Biochemist: A loop tyrosine stands out at this mostly helical site on a tetratricopeptide repeat protein from Muribaculaceae.

The target sequence is: MVMGALAQGAADIHGPYLRIVEQADSACAKADWPLAESLFLKAMRLEPANVSNVLLMSNLGMVRFYQGNDSMALSTLDDALRMAPNATVLISNRAKVLSAMGRQSDALADWERVLEIDSLNVDALYFHVLATIGAGDSVASVAELQRLELLAPDDVRTNFAKATFLTSRGLYAQAVSPLRKVVEASPRAEHYASLAIAHMMSGSLLEAADDIAQGLEIDPAYGELYLYRALLNRLRYRPEDARADARRAVSLGIPMRRAEPLM

The starting nanobody, numbered sequentially rather than by antibody convention, is: QVQLVESGGGLVQAGGSLRLSCAASGSSSSFFLMGWYRQAPGKQRELVAAIGLEGKPDYGDFVKGRFTISRGNAKNTVYLQMNSLSVEDTAVYYCAAYQMIGNLPLPDYWGQGTQVTVSS

Folding the sequences together gives this model.
Amino acid sequence: MVMGALAQGAADIHGPYLRIVEQADSACAKADWPLAESLFLKAMRLEPANVSNVLLMSNLGMVRFYQGNDSMALSTLDDALRMAPNATVLISNRAKVLSAMGRQSDALADWERVLEIDSLNVDALYFHVLATIGAGDSVASVAELQRLELLAPDDVRTNFAKATFLTSRGLYAQAVSPLRKVVEASPRAEHYASLAIAHMMSGSLLEAADDIAQGLEIDPAYGELYLYRALLNRLRYRPEDARADARRAVSLGIPMRRAEPLM
Amino acid sequence: QVQLVESGGGLVQAGGSLRLSCAASGSSSSFFLMGWYRQAPGKQRELVAAIGLEGKPDYGDFVKGRFTISRGNAKNTVYLQMNSLSVEDTAVYYCAAYQMIGNLPLPDYWGQGTQVTVSS
Repeated sequence: MVMGALAQGAADIHGPYLRIVEQADSACAKADWPLAESLFLKAMRLEPANVSNVLLMSNLGMVRFYQGNDSMALSTLDDALRMAPNATVLISNRAKVLSAMGRQSDALADWERVLEIDSLNVDALYFHVLATIGAGDSVASVAELQRLELLAPDDVRTNFAKATFLTSRGLYAQAVSPLRKVVEASPRAEHYASLAIAHMMSGSLLEAADDIAQGLEIDPAYGELYLYRALLNRLRYRPEDARADARRAVSLGIPMRRAEPLM
Repeated sequence: QVQLVESGGGLVQAGGSLRLSCAASGSSSSFFLMGWYRQAPGKQRELVAAIGLEGKPDYGDFVKGRFTISRGNAKNTVYLQMNSLSVEDTAVYYCAAYQMIGNLPLPDYWGQGTQVTVSS
């Protein structure tokens, strides 16, 4: 096996820096977030004035975010944005962190800024579409969803936005087809939960049960799916099973007010 | 107000058949789920069959292919065809309907029940 890596233009001067960055990128590919964090910091300490450090700060922010360190992630991205205020990757990453922290208005402002800079940004359009759906602006929602479909016709985000629009209009049966595409392309407990509720609200209880089972196979600690199974058990008049599932959902972080009617 | 009216109950010999009907009134929208539940004396109420707007009907385990639920969506009507009845099927049979307005499940709507008695 012949392995070759061609060094970048300033490789003789920056060789140790670039090797550490490559190691950090490799750690990210393996989801070894603590290692990736330490390596990004090591590279920046080695060359504090390197102009590429703003890119490393973007990665460091997201690595901190993936570890659940939301405040540190936000601080890191804020620092990077002071250096590069129009870098759309930084604004987008900050919007994602802000959204996870529950700061939805701040996240939306960041997505709108991204769209001002890059009107073809799929993430920014996706999140903006979701906001127009939430605001009840059907004209804007249809127009922006059509644009998203044009830019990214088979994308998971496009299919999820379609399903979100359809459910906002009470069209649960029609939301099933795009949600099936979502779970096929991205099988996650969250996506099975969305499909389960679309099936349940359209009266397809057996299909909802199957969706819940598949989602729980992927993440047995996904509280939302236990809440939906409790509702399903309520509709099947299995009150003891429903109460057990409702209690399980609460133990996994579902607010009591959502689970209480099923107890 | 939503009203559910059951009909078709009565006395039948073991091995016989009955057809239950339930008509809902007082709502201009279709119910997302309608179903039949039963309660024998001293026992808990249990699902017999449920049918939504789409998908396959859901049946209680004890049904074992003997009963069939069907729905006339335009009239908010649900039917239960009950074949191969046995004494263990003796119960009061209740129609129920579920309507979702917005994101909130509404209270269950229930009929008064119709008695099914299976004699040996």

How do they meet?

Structural biologist: Every structure and binding outcome here is computed, not measured. That tyrosine, target Tyr237, lies against the binder's framework residues Tyr37, Arg45 and Trp110. Binder Phe32, Leu33 and Tyr98 gather around target Leu235, while binder Asp58 and Asp108 form salt bridges with target Arg236 and Arg234, respectively.

Biochemist: The first round is E54S/N103D, in CDR2 and CDR3. What happens?

Structural biologist: Predicted affinity decreases sharply. Binder Glu54 originally rests on target Ala173, and binder Asn103 grazes target Tyr172. The replacements take a negative charge from one loop and add one to the other. No reliable pose emerges, and their effects can't be separated.

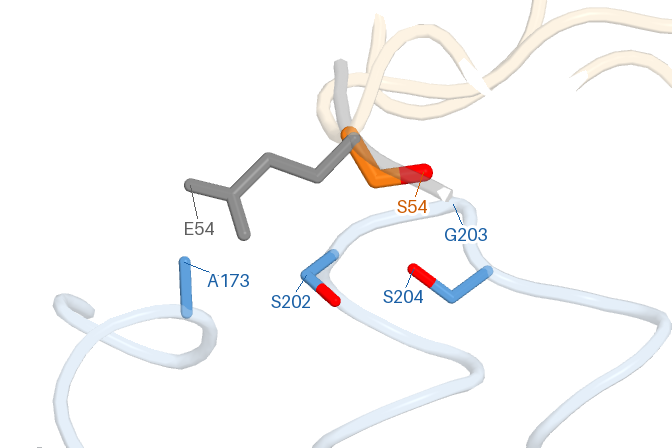
E54S laid onto the earlier pose, with the old side chain gray, the new one orange, and target Ala173, Ser202, Gly203 and Ser204 blue. Here and below, any dashes link polar atoms that lie close in one sampled model; a bond that most other predictions lack is treated as absent in the text.

Biochemist: What about L53W/D108K, in the same loops?

Structural biologist: It is predicted to bind far more weakly, with no dependable placement. Binder Leu53 starts with a backbone hydrogen bond to target Ser202, and tryptophan adds considerable bulk there. Lysine replaces the acid paired with target Arg234, so repulsion is plausible, though either replacement could be responsible.

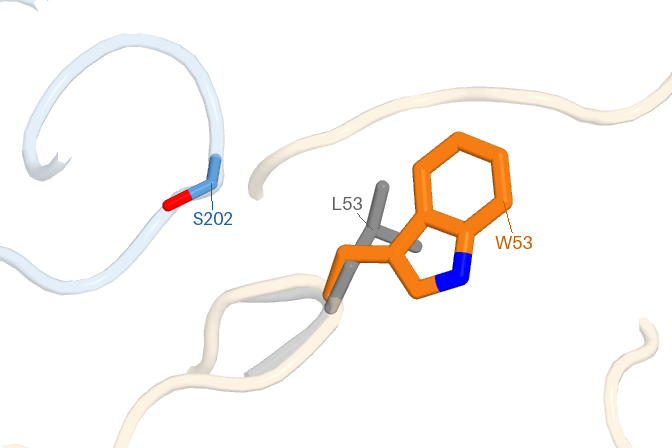
L53W laid onto the earlier pose, beside target Ser202.

Biochemist: And E54D/D108E?

Structural biologist: A large decrease in predicted affinity follows. Both charges remain, but the side chain by target Ala173 shortens and the one by target Arg234 lengthens. Reach may matter, although the pose is too uncertain to show it.

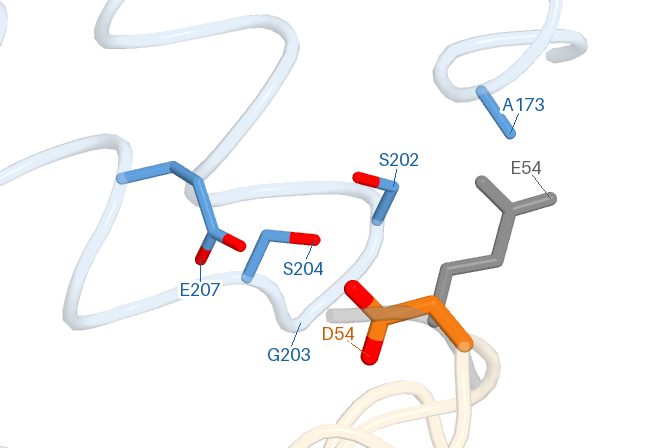
E54D overlaid on the earlier pose, near target Ala173, Ser202, Ser204 and Glu207.

Biochemist: How does L53V/P57V fare, within CDR2?

Structural biologist: Predicted affinity is about unchanged. Binder Val53 lacks the backbone bond to target Ser202, while position 57, previously out of steady contact, brushes target Gly203. Binder Lys56 also reaches that glycine, and binder Asp58 takes over from Leu33 against target Leu205. These trades may cancel, and the start remains the running best.

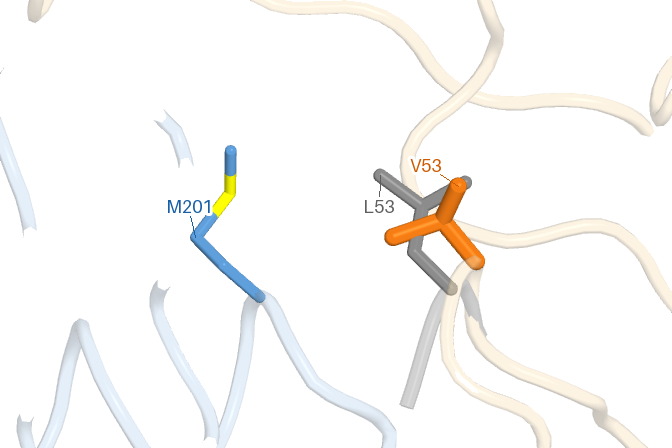
L53V near target Met201, with the old binder laid onto the new pose.

Biochemist: What does E54R do alone?

Structural biologist: The variant is predicted to bind much more weakly and can't be placed with confidence. The glutamate against target Ala173 becomes longer and positively charged. Size or charge could be the difficulty, but contact with an alanine doesn't tell us which.

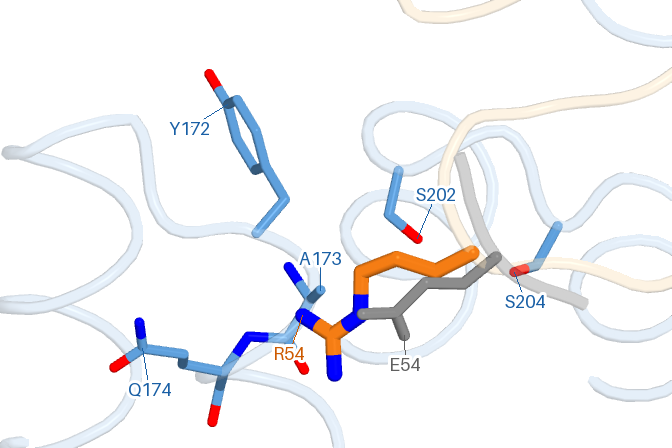
E54R set on the earlier pose, among target Tyr172, Ala173, Gln174 and Ser202.

Biochemist: And M100Y, in CDR3?

Structural biologist: Predicted affinity decreases steeply, leaving no trustworthy pose. Binder Met100 lies against target Met201, a pairing of flexible, nonpolar side chains. A rigid ring with a hydroxyl may adapt poorly to that surface.

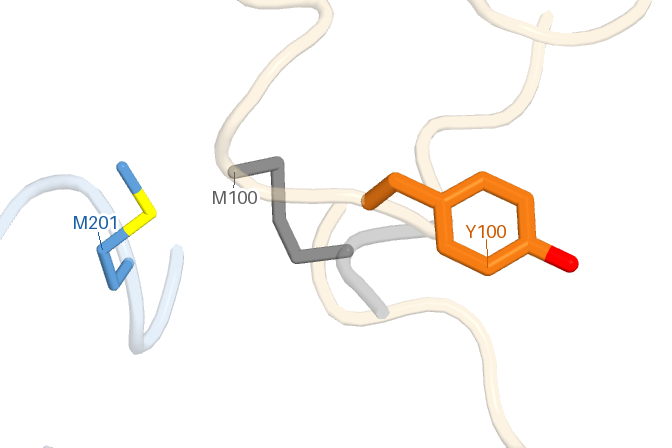
M100Y laid onto the earlier pose, next to target Met201.

Biochemist: What comes of A50L, in CDR2?

Structural biologist: Much weaker binding is predicted. Binder Ala50 has no persistent target contact to lose, and the variant's placement is unresolved. Leucine might crowd neighbouring residues, but the contacts don't explain the result.

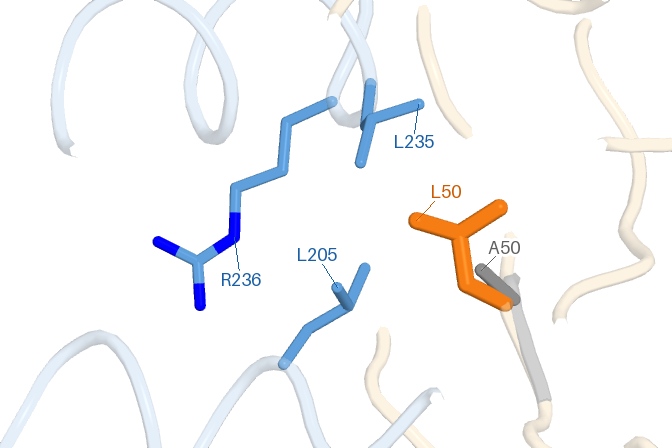
A50L overlaid on the earlier pose, with target Leu205, Leu235 and Arg236.

Biochemist: How about E54G/D58N?

Structural biologist: Predicted affinity decreases greatly, and no convincing pose forms. Glycine removes the side chain touching target Ala173 and may loosen CDR2. Asparagine neutralizes binder Asp58, which rests on target Leu206 and pairs with target Arg236. This round can't apportion the loss.

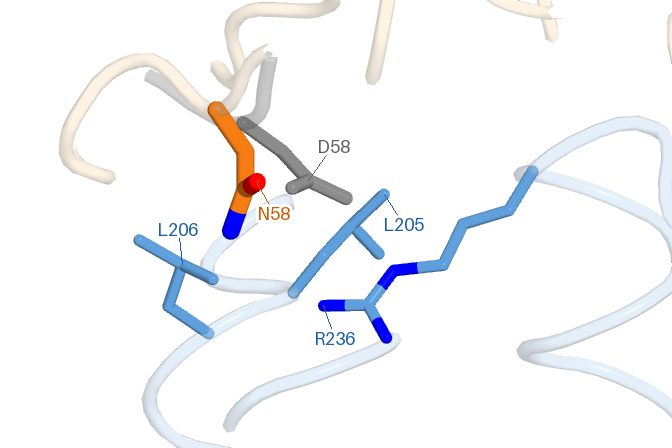
D58N set on the earlier pose, by target Leu205, Leu206 and Arg236.

Biochemist: How about D58E/Y98F?

Structural biologist: Predicted affinity increases, making this the running best. Binder Glu58 keeps the contact with target Leu206 and the salt bridge to Arg236. In CDR3, Phe98 stays against target Leu235, and shedding the hydroxyl may suit that nonpolar partner. Binder Pro105 now meets target Leu262, and the backbone bond with target Ser202 passes from binder Leu53 to Glu54. Both replacements carry forward, with neither individually credited.

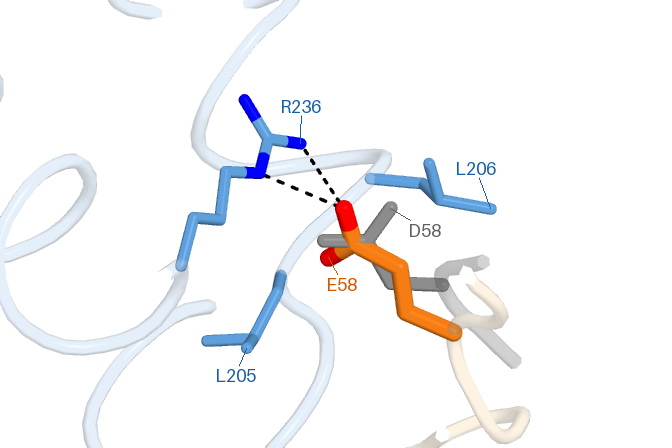
D58E with target Leu205, Leu206 and Arg236.

Biochemist: On that background, what does E54T/P105Y give?

Structural biologist: It is predicted to bind far more weakly than the running best. Threonine still touches target Ala173, but lacks the backbone bond to Ser202. In CDR3, Tyr105 lies on target Pro261 where proline met Leu262, and the pose shifts. Losing proline's rigidity could contribute, as could threonine's branching.

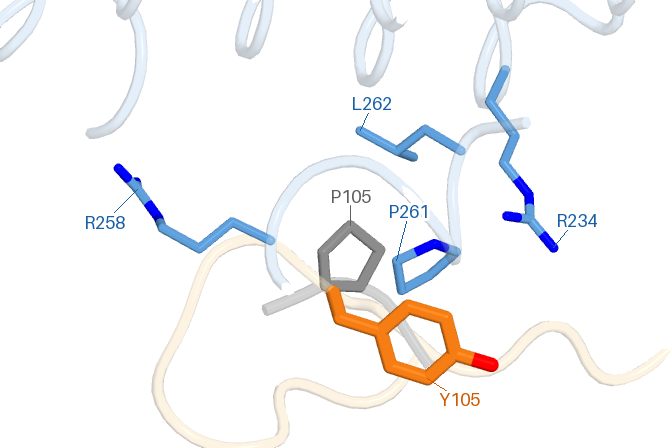
P105Y among target Arg234, Arg258, Pro261 and Leu262.

Biochemist: And L53Q/N103A?

Structural biologist: Predicted affinity decreases markedly. Binder Gln53 only skims target Ser202, as leucine does. Binder Asn103 lightly touches target Glu224 and Arg258, whereas Ala103 hydrogen-bonds through its backbone to that arginine. These contacts don't account for the loss.

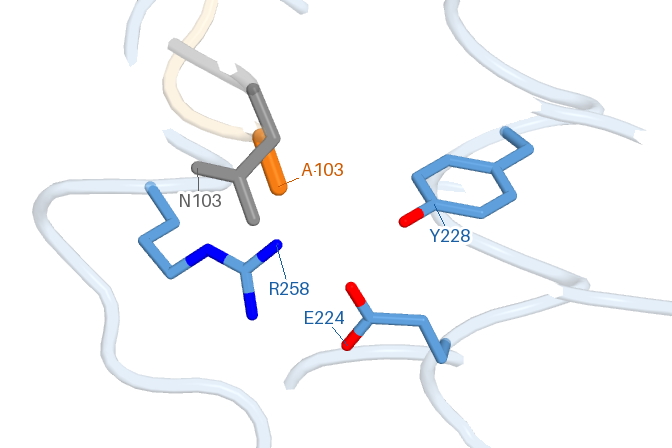
N103A near target Glu224, Tyr228 and Arg258.

Biochemist: What is the result of E58D/G102L?

Structural biologist: This pair is predicted to bind much more weakly. Binder Asp58 retains the salt bridge and touches target Leu205 as well as Leu206, while binder Pro105 gains target Pro261. In CDR3, Gly102 grazes target Tyr172 and Met201, but leucine finds no steady partner. The loop may need glycine's flexibility, though that replacement isn't isolated.

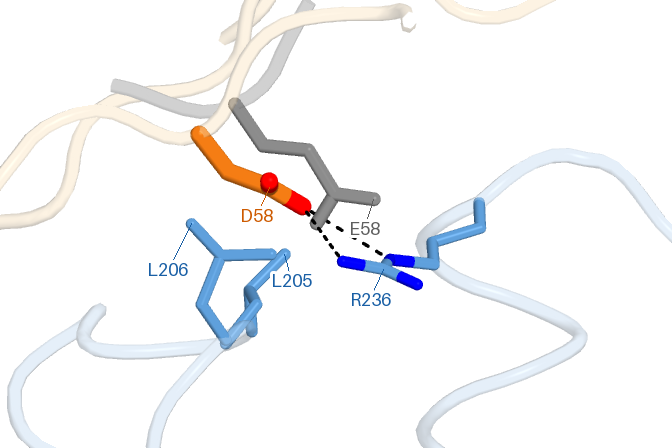
E58D beside target Leu205, Leu206 and Arg236.

Biochemist: What about L33I/M100E, in CDR1 and CDR3?

Structural biologist: Predicted affinity decreases heavily, and the placement becomes uncertain. Binder Leu33 contacts target Leu205 and Leu235, and binder Met100 contacts target Met201 and Leu231. A charge is probably costly against those nonpolar groups, and isoleucine's different branching may also fit poorly.

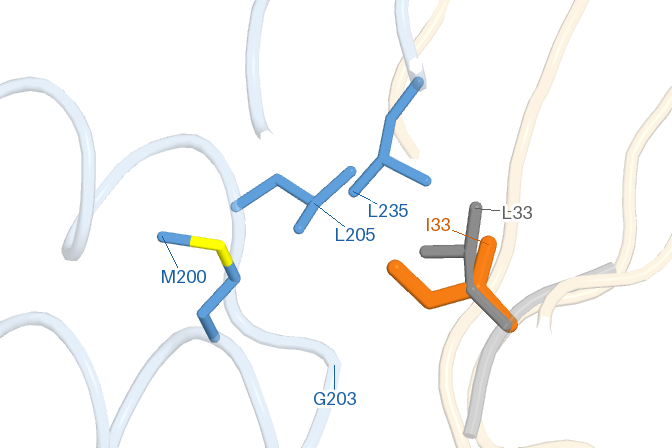
L33I laid onto the earlier pose, with target Met200, Gly203, Leu205 and Leu235.

Biochemist: And E58N by itself?

Structural biologist: It is predicted to bind more tightly and becomes the running best. Binder Asn58 gives up target Leu206 and the Arg236 salt bridge, instead resting on target Leu205 and hydrogen-bonding to the backbone of Gly203 and Leu205. An amide can both donate and accept hydrogen bonds, which may suit that stretch.

Binder Glu54 loses its backbone bond to target Ser202, but binder Lys56 now touches target Gly203, hydrogen-bonds to Ser204 and forms a salt bridge with Glu207. The same asparagine appears in E54G/D58N, which casts suspicion on the glycine there, although the backgrounds also differ at position 98.

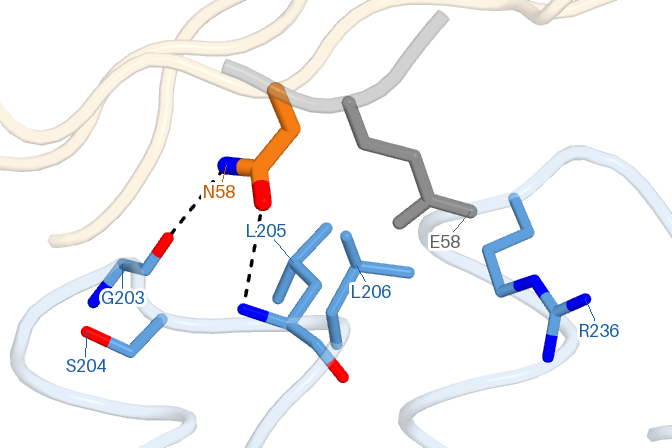
E58N with target Gly203, Ser204, Leu205, Leu206 and Arg236.

Biochemist: What follows from E54N?

Structural biologist: Predicted affinity holds about level, so the running best keeps Glu54. Asparagine trades target Ala173 for contact with Ser202, hydrogen-bonding to that residue's backbone and to target Ser204. Meanwhile binder Lys56 loses target Gly203 and Ser204. The neighbours seem to compete for the same loop, and a negative charge at 54 appears dispensable here.

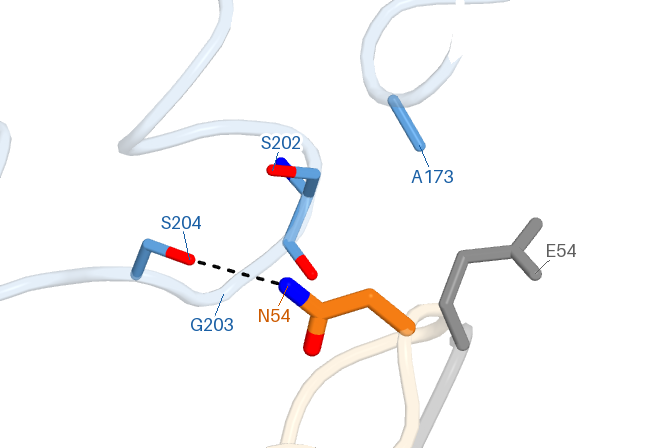
E54N near target Ala173, Ser202, Gly203 and Ser204.

Biochemist: And F32L/N103E, in CDR1 and CDR3?

Structural biologist: Predicted affinity decreases sharply, with no credible pose. Binder Phe32 spans target Met201 and Leu235, which a smaller leucine may cover less well. In the running best, binder Asn103 lies against target Arg258 and bonds to it through its backbone. Glutamate might seem a natural partner for arginine, but any attraction fails to rescue this pair.

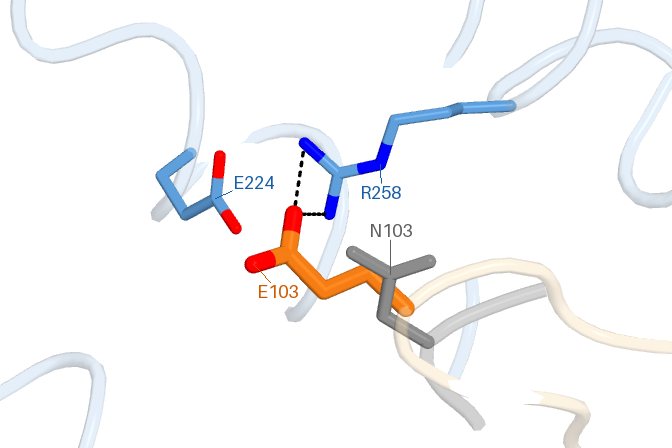
N103E overlaid on the earlier pose, by target Glu224 and Arg258.

Biochemist: Which design is best overall?

Structural biologist: The one carrying D58N/Y98F relative to the start. It is predicted to bind far more tightly than the starting nanobody, with a confidently modelled interface.

Its sequence is: QVQLVESGGGLVQAGGSLRLSCAASGSSSSFFLMGWYRQAPGKQRELVAAIGLEGKPNYGDFVKGRFTISRGNAKNTVYLQMNSLSVEDTAVYYCAAFQMIGNLPLPDYWGQGTQVTVSS

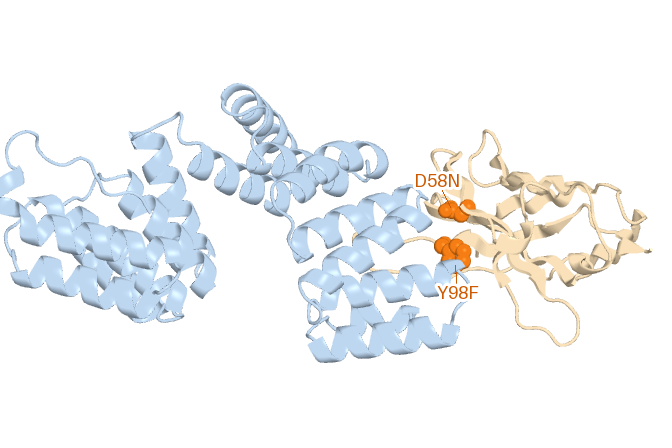
The final complex, with the target pale blue, the binder pale orange, and the D58N/Y98F side chains as orange spheres.

Biochemist: So what does this target want from a binder?

Structural biologist: The predictions favor a nonpolar centre, with binder Phe32, Leu33 and Phe98 around target Leu235, and flexible binder Met100 on target Met201. The framework holds target Tyr237 with Tyr37, Arg45 and Trp110, and binder Tyr37 also hydrogen-bonds to the backbone of target Leu235.

In CDR2, they favor polar partners: an amide at 58 for the target backbone at Gly203 and Leu205, and Lys56 for target Ser204 and Glu207. Glutamate and asparagine serve about equally at 54. In CDR3, Asn103 and Pro105 meet target Arg258, while binder Leu106 and Asp108 engage target Arg234.

They disfavor arginine at 54, tyrosine at 100 and leucine at 50, each a bulkier replacement tried alone. Acids at 100 or 103, and replacements of binder Phe32, Leu33, Gly102, Pro105 or Asp108, also look risky, though that evidence comes only from pairs.